Student: The target is a DNA-directed DNA polymerase from Pasteurellaceae.

Target sequence: MQLLDLLHPDHKLNYNRVIEVVEQSSIFTPFQWIDALLAGKVNRAKRILSGLQAEDIQPVILLRTLQRELLTILELTKPQQQVCIINALPIQQIKSEFDRLKIWQNRRPLFLTAVQRLTYQKLYEIIQELANIERLAKQEFSNNVWEKLADLSVKICS

Starting nanobody: EVQLVESGGGLVQAGGFLRLSCELRGSTFRNYPVAWFRQAPGKEREFVAGMDYDPEYEEFVKGRFTISRDNAKSTVYLQMSSLKPEDTAIYFCARTSLYTSGSGASRFDYWGRGTQVTVSS

Backbone model:
Amino acid sequence: MQLLDLLHPDHKLNYNRVIEVVEQSSIFTPFQWIDALLAGKVNRAKRILSGLQAEDIQPVILLRTLQRELLTILELTKPQQQVCIINALPIQQIKSEFDRLKIWQNRRPLFLTAVQRLTYQKLYEIIQELANIERLAKQEFSNNVWEKLADLSVKICS
Amino acid sequence: EVQLVESGGGLVQAGGFLRLSCELRGSTFRNYPVAWFRQAPGKEREFVAGMDYDPEYEEFVKGRFTISRDNAKSTVYLQMSSLKPEDTAIYFCARTSLYTSGSGASRFDYWGRGTQVTVSS
């Protein structure tokens, strides 16, 4: 539609212009979905996910981005590094873990929110479920992957 | 086909200035984390400065180096001032292929060839 309008017979369209128009048209990004999940904002996460589906974003992008973020949080909650759960640590030790994992300063408040809901065991179960969803997305042509992503969003936020 | 091309390195006396540039080619560059790393002979590659949306700096360069980006030119800069002999290294520009909350080198998927910075006393 808008993209096709940029392909007029002027013949001077370039790929970068097409990409810029598509990006400007997007209401939501996979990044915003991840942020809503980590903040525990279930209604916003589901709204963003619906928008990403409507724009035909590839689910594999969402799955891989989320996997990377959850594995980082898993390191924060990993018992063998702490002998204890991260949410019981003094603030100075939490800061030391963020420094060790090299987490961007502007991301740390969001991660603190997430680890208060996401224990090591819960993260492990979510990561396993994510891997199953990715396998289904690669093997099937069905659209139930989006329903499973919505169910997973509720689980991450609760 | 993402390509990162560094430039602006060279020889400078201690206390001097250099501005490194990194042109990012091949796809959209906005909103992906970018960073400068450096590697001195016999040492591991180390983070110098990076930006997700806000700049972040390693302690040994705070107040002396400034990272910035110009999305219209697809270019990342490292303004270096008050240079010291210990800043001598090959400086690498890097970008991730996905959003990530960390700045560790293993999180960066695209790397330039590097540009040599040499600071003489």

Tutor: Every structure and outcome here is a computed prediction, with nothing measured.

Student: What does the binder mutation Thr100 to Lys do in CDR3?

Tutor: The variant ranks far lower than its parent, the starting design. The backbone of Thr100 hydrogen-bonds to target Trp104, while the lysine variant cannot be placed reliably on the target. A long, charged side chain may not fit here.

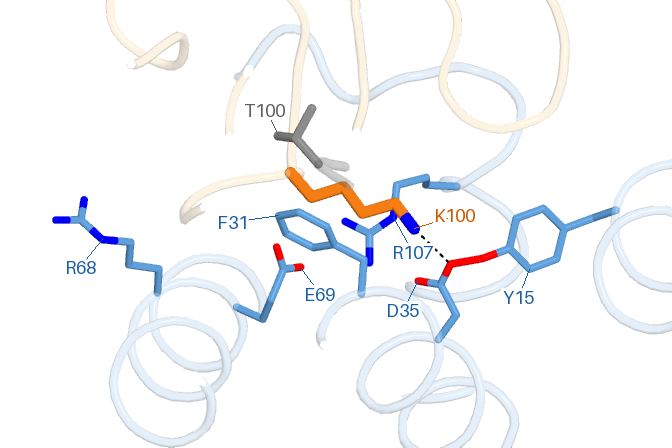
Thr100 to Lys near target Phe31, Arg68, Glu69 and Arg107, with the old side chain gray, the new one orange and target residues blue. These views use one predicted model apiece and draw its polar contacts as dashes; the description keeps to bonds found in a majority of the models.

Student: And Gly50 to Lys, in CDR2?

Tutor: It is expected to hurt badly. Gly50 only grazes target Trp104, and with lysine no dependable binding arrangement emerges. Glycine's lack of a side chain may leave room for the tryptophan ring.

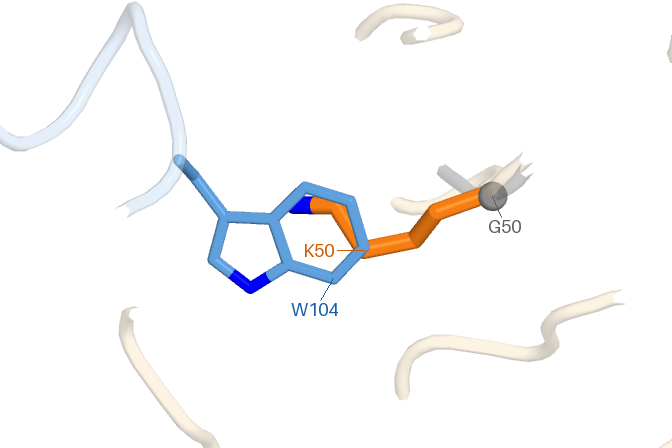
Gly50 to Lys beside target Trp104, with the variant laid onto the parent's pose.

Student: What about Leu98 to Gln, in CDR3?

Tutor: That ranks lower. Leu98 rests against target Arg64 and Arg68, whereas the variant's placement is uncertain. Arginine has a hydrocarbon stem beneath its charged tip, which probably suits leucine better than a polar amide.

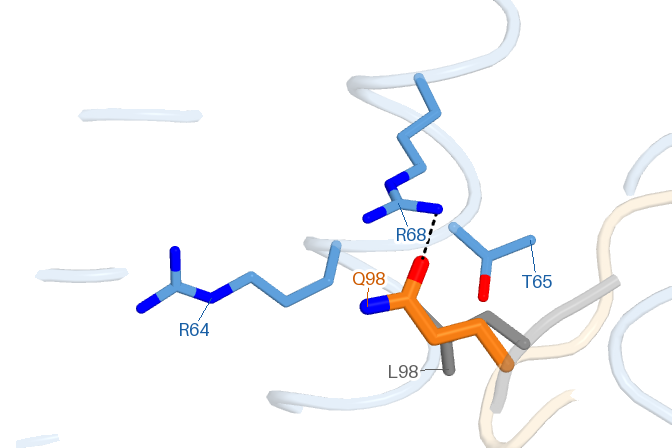
Leu98 to Gln, with target Arg64, Thr65 and Arg68.

Student: How does Ser103 to Ala fare, in the same loop?

Tutor: It ranks about level, so the parent stays. Alanine loses serine's side-chain hydrogen bond to the backbone of target Lys102, but keeps the bond between their backbones and the contact with target Trp104. The hydroxyl appears dispensable.

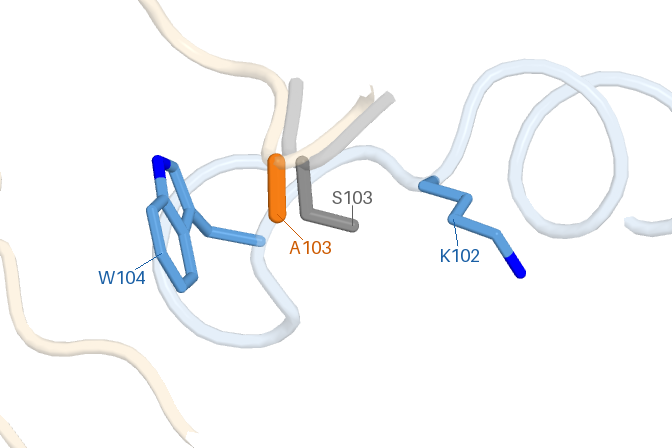
Ser103 to Ala, with target Lys102 and Trp104.

Student: And Thr28 to Arg, in CDR1?

Tutor: The ranking hardly moves, and the mutation is not kept. The binder shifts its pose, but neither residue makes a lasting contact with the target, which may explain the indifference.

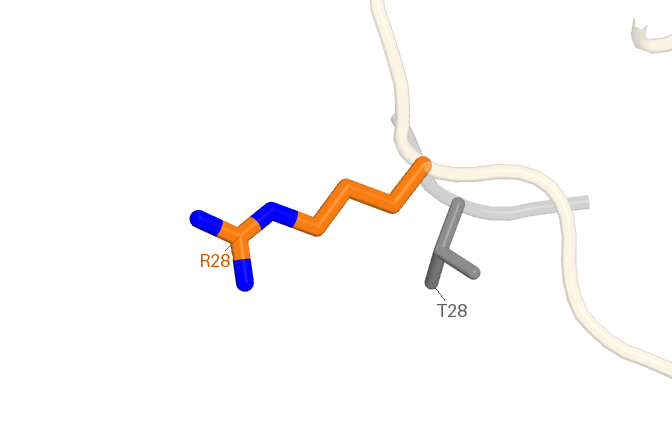
Thr28 to Arg, with the parent laid onto the new pose and no target residue near enough to draw.

Student: What if Gly50 to Thr is paired with Gly104 to Tyr, in CDR3?

Tutor: Together they rank far lower. In the parent, Gly50 brushes target Trp104 and binder Gly104 brushes target Lys102; the variant has no trustworthy pose. Either side chain could crowd the interface or restrict a loop, but their effects cannot be separated.

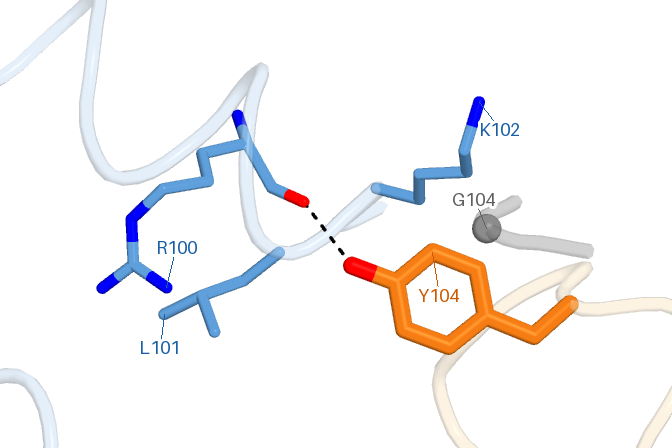
Gly104 to Tyr, with target Arg100, Leu101 and Lys102.

Student: How about Asp52 to Tyr in CDR2, with Tyr99 to Pro in CDR3?

Tutor: The pair is expected to make little difference, so the parent stands. Tyr52 retains the contact with target Trp104 and also reaches Asn106 and Arg107. Pro99 lies against target Phe31 and Thr65, as the tyrosine does. Binder Glu56 gains a hydrogen bond to the backbone of target Asn106, while binder Ser101 loses its packing against target Arg107. Gains and losses may cancel.

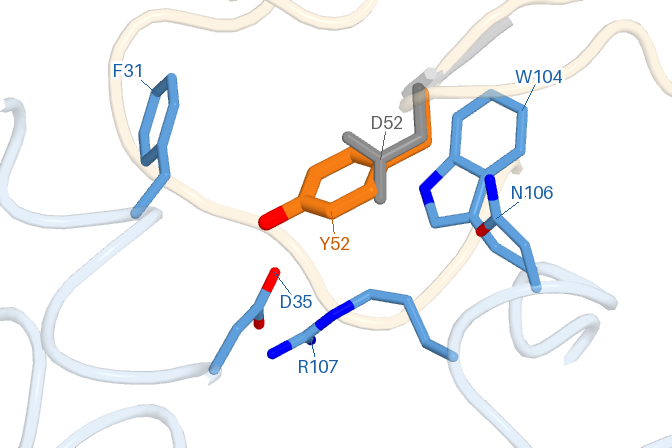
Asp52 to Tyr near target Trp104, Asn106 and Arg107, with the parent laid onto the new pose.

Student: What does Glu56 to Tyr do, in CDR2?

Tutor: It is expected to hurt. Glu56 lies along target Trp104 and Gln105 and hydrogen-bonds to the latter's backbone. Tyrosine yields no reliable pose, perhaps because its rigid ring cannot reproduce that bond.

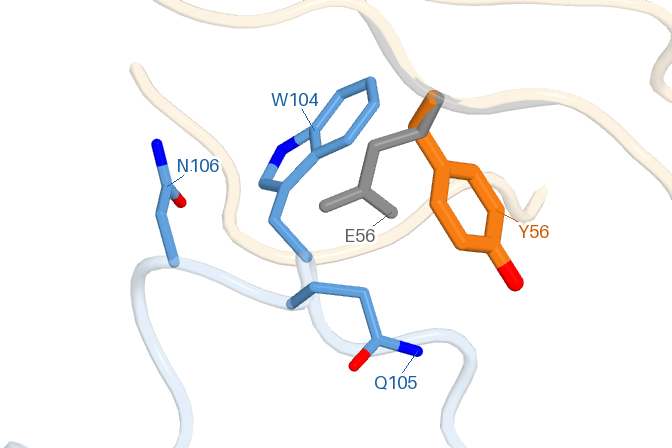
Glu56 to Tyr near target Trp104, Gln105 and Asn106, with the variant laid onto the parent's pose.

Student: And Glu56 to Trp?

Tutor: This also ranks lower, again without a dependable pose. Both aromatics fall short, suggesting that the backbone of target Gln105 is better served by glutamate, a flexible hydrogen-bond acceptor.

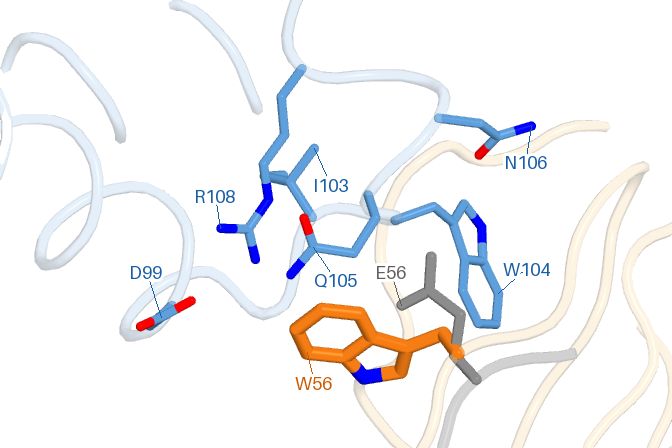
Glu56 to Trp, with target residues including Trp104, Gln105 and Asn106.

Student: What about Gly102 to Thr, in CDR3?

Tutor: It ranks higher and becomes the parent. Glycine only skims target Lys102, Ile103 and Trp104, whereas threonine settles against Lys102 and Ile103. Its small, branched side chain plausibly fills spare space. The pose shifts, with apparent costs: binder Leu98 leaves target Arg64, and binder Arg107 approaches target Arg68, another positive charge.

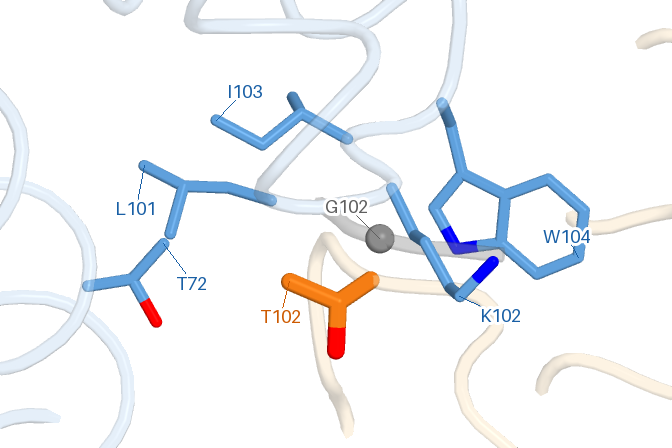
Gly102 to Thr, with target Thr72, Leu101, Lys102, Ile103 and Trp104.

Student: How do Asn31 to Ile in CDR1 and Asp109 to Gln in CDR3 fare together?

Tutor: They rank lower than the new parent. Binder residue 31 grazes target Phe31 either way, Gln109 loses aspartate's faint contact with target Arg68, and the pose moves. Removing a negative charge near arginine might matter, but such light contacts do not really explain the drop.

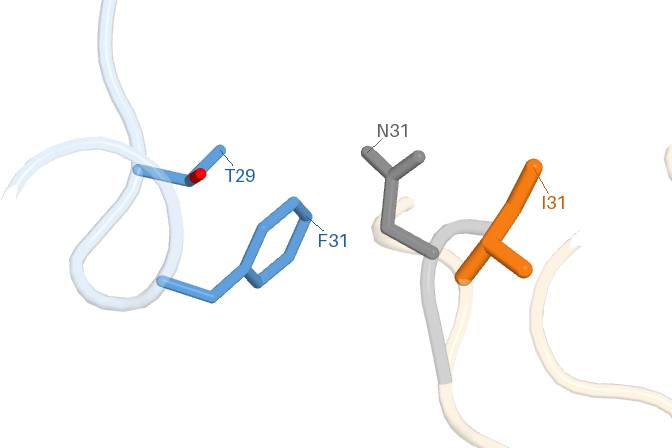
Asn31 to Ile, with target Thr29 and Phe31.

Student: And Asp52 to Asn?

Tutor: That is expected to help, and it is carried forward. In the current parent, Asp52 hydrogen-bonds to target Asn106. After a shift in pose, Asn52 bonds to it through its own backbone and rests against target Trp104, while binder Asp54 also gains a bond to Asn106. A neutral amide may sit more comfortably beside the aromatic ring than a carboxylate.

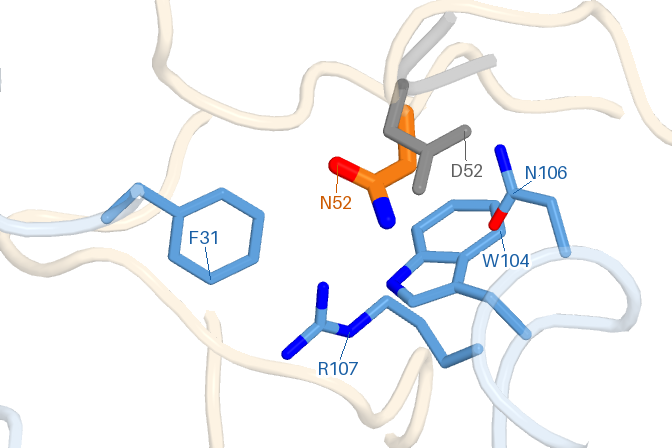
Asp52 to Asn, with target Phe31, Trp104, Asn106 and Arg107.

Student: What happens with Leu98 to Asn plus Ser101 to Leu, both in CDR3?

Tutor: The variant ranks lower. Leu98, touching both target Arg64 and Arg68 again in this parent, gives way to an asparagine with no stable contact. Ser101 hydrogen-bonds to target Glu69, Trp104 and Arg107; leucine trades those bonds for packing against target Phe31, Trp104 and Arg107. The binder shifts, gaining contacts at target Phe31 and Gln32 but losing its bonds to Asn106. Either mutation could be responsible.

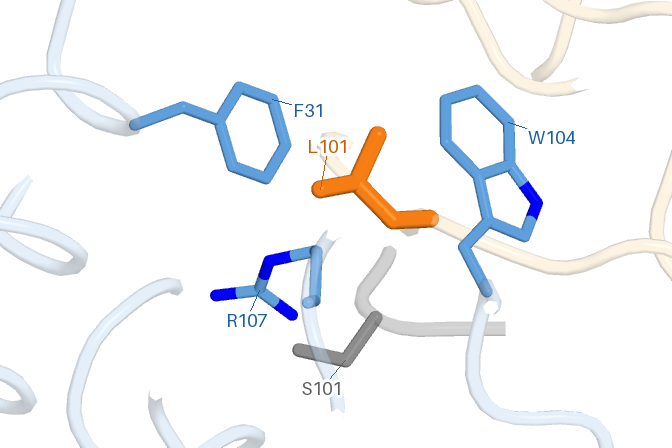
Ser101 to Leu near target Phe31, Trp104 and Arg107, with the parent laid onto the new pose.

Student: How about Thr100 to Tyr with Ser103 to Leu?

Tutor: These are expected to hurt a great deal. Thr100 has only glancing contacts in this parent, while Tyr100 hydrogen-bonds to target Arg68 and, through its backbone, Trp104. Leu103 keeps the backbone bond to target Lys102 and swaps serine's side-chain bond for packing. However, binder Phe47 loses target Trp104, and binder Asn52 and Asp54 lose their bonds to target Asn106. Added bulk may win local contacts at the expense of the wider fit.

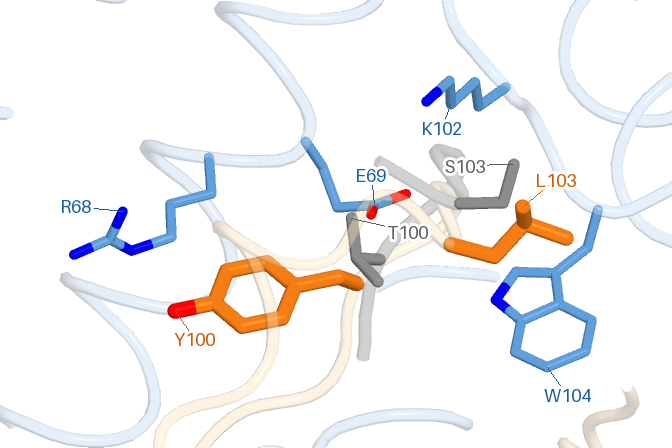
Thr100 to Tyr and Ser103 to Leu, with target Arg68, Glu69, Lys102 and Trp104.

Student: And Ala105 to Ile with Ser106 to Glu, in CDR3?

Tutor: This pair ranks higher, and both are kept. Neither position holds a steady contact with the target before or after, so contacts do not explain the gain. An effect on loop shape is possible, but neither mutation can be credited alone.

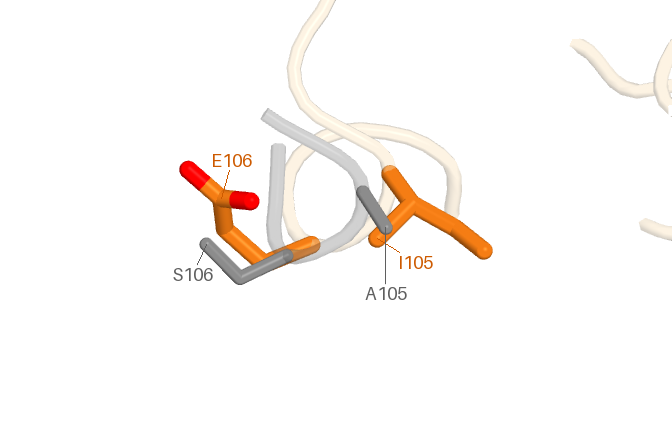
Ala105 to Ile and Ser106 to Glu, with no target residue near enough to draw.

Student: Which design is best overall?

Tutor: The one combining Asp52 to Asn, Gly102 to Thr, Ala105 to Ile and Ser106 to Glu. It ranks far higher than the start, and its interface is predicted with moderate confidence.

Final sequence: EVQLVESGGGLVQAGGFLRLSCELRGSTFRNYPVAWFRQAPGKEREFVAGMNYDPEYEEFVKGRFTISRDNAKSTVYLQMSSLKPEDTAIYFCARTSLYTSTSGIERFDYWGRGTQVTVSS

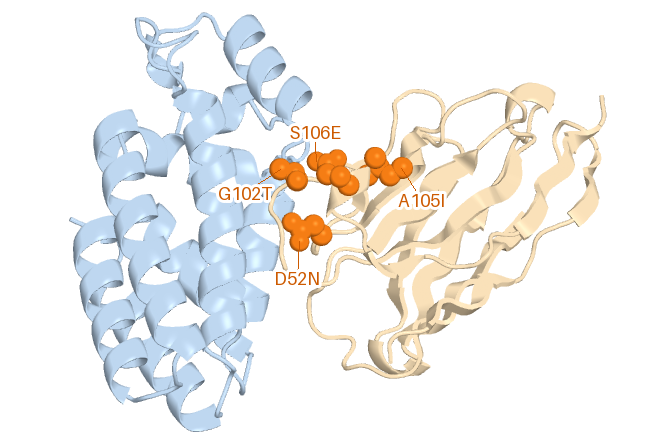
The final complex, with the target pale blue, the binder pale orange and side chains that differ from the start as orange spheres.

Student: So what does this target want from a binder?

Tutor: The predictions favor surrounding target Trp104, using binder Pro33, Phe47, Asn52 and Glu56, plus backbone hydrogen bonds from CDR3 residues 100 to 102. In CDR2, they favor glycine at 50, a neutral amide at 52 and glutamate at 56, with Asp54 bonding to target Asn106.

In CDR3, they favor leucine at 98 against target Arg64 and Arg68, and compact side chains further along: threonine at 100, serine at 101 to bond with target Glu69 and Arg107, and threonine at 102 against target Lys102 and Ile103. Serine or alanine serves at binder position 103. Binder Ile105 and Glu106 are favored as a pair, for unclear reasons.

They disfavor lysine at binder positions 50 and 100, large aromatics at 56 and a polar amide at 98. Bulk at 101, 103 or 104 is also suspect, although that evidence comes only from paired mutations.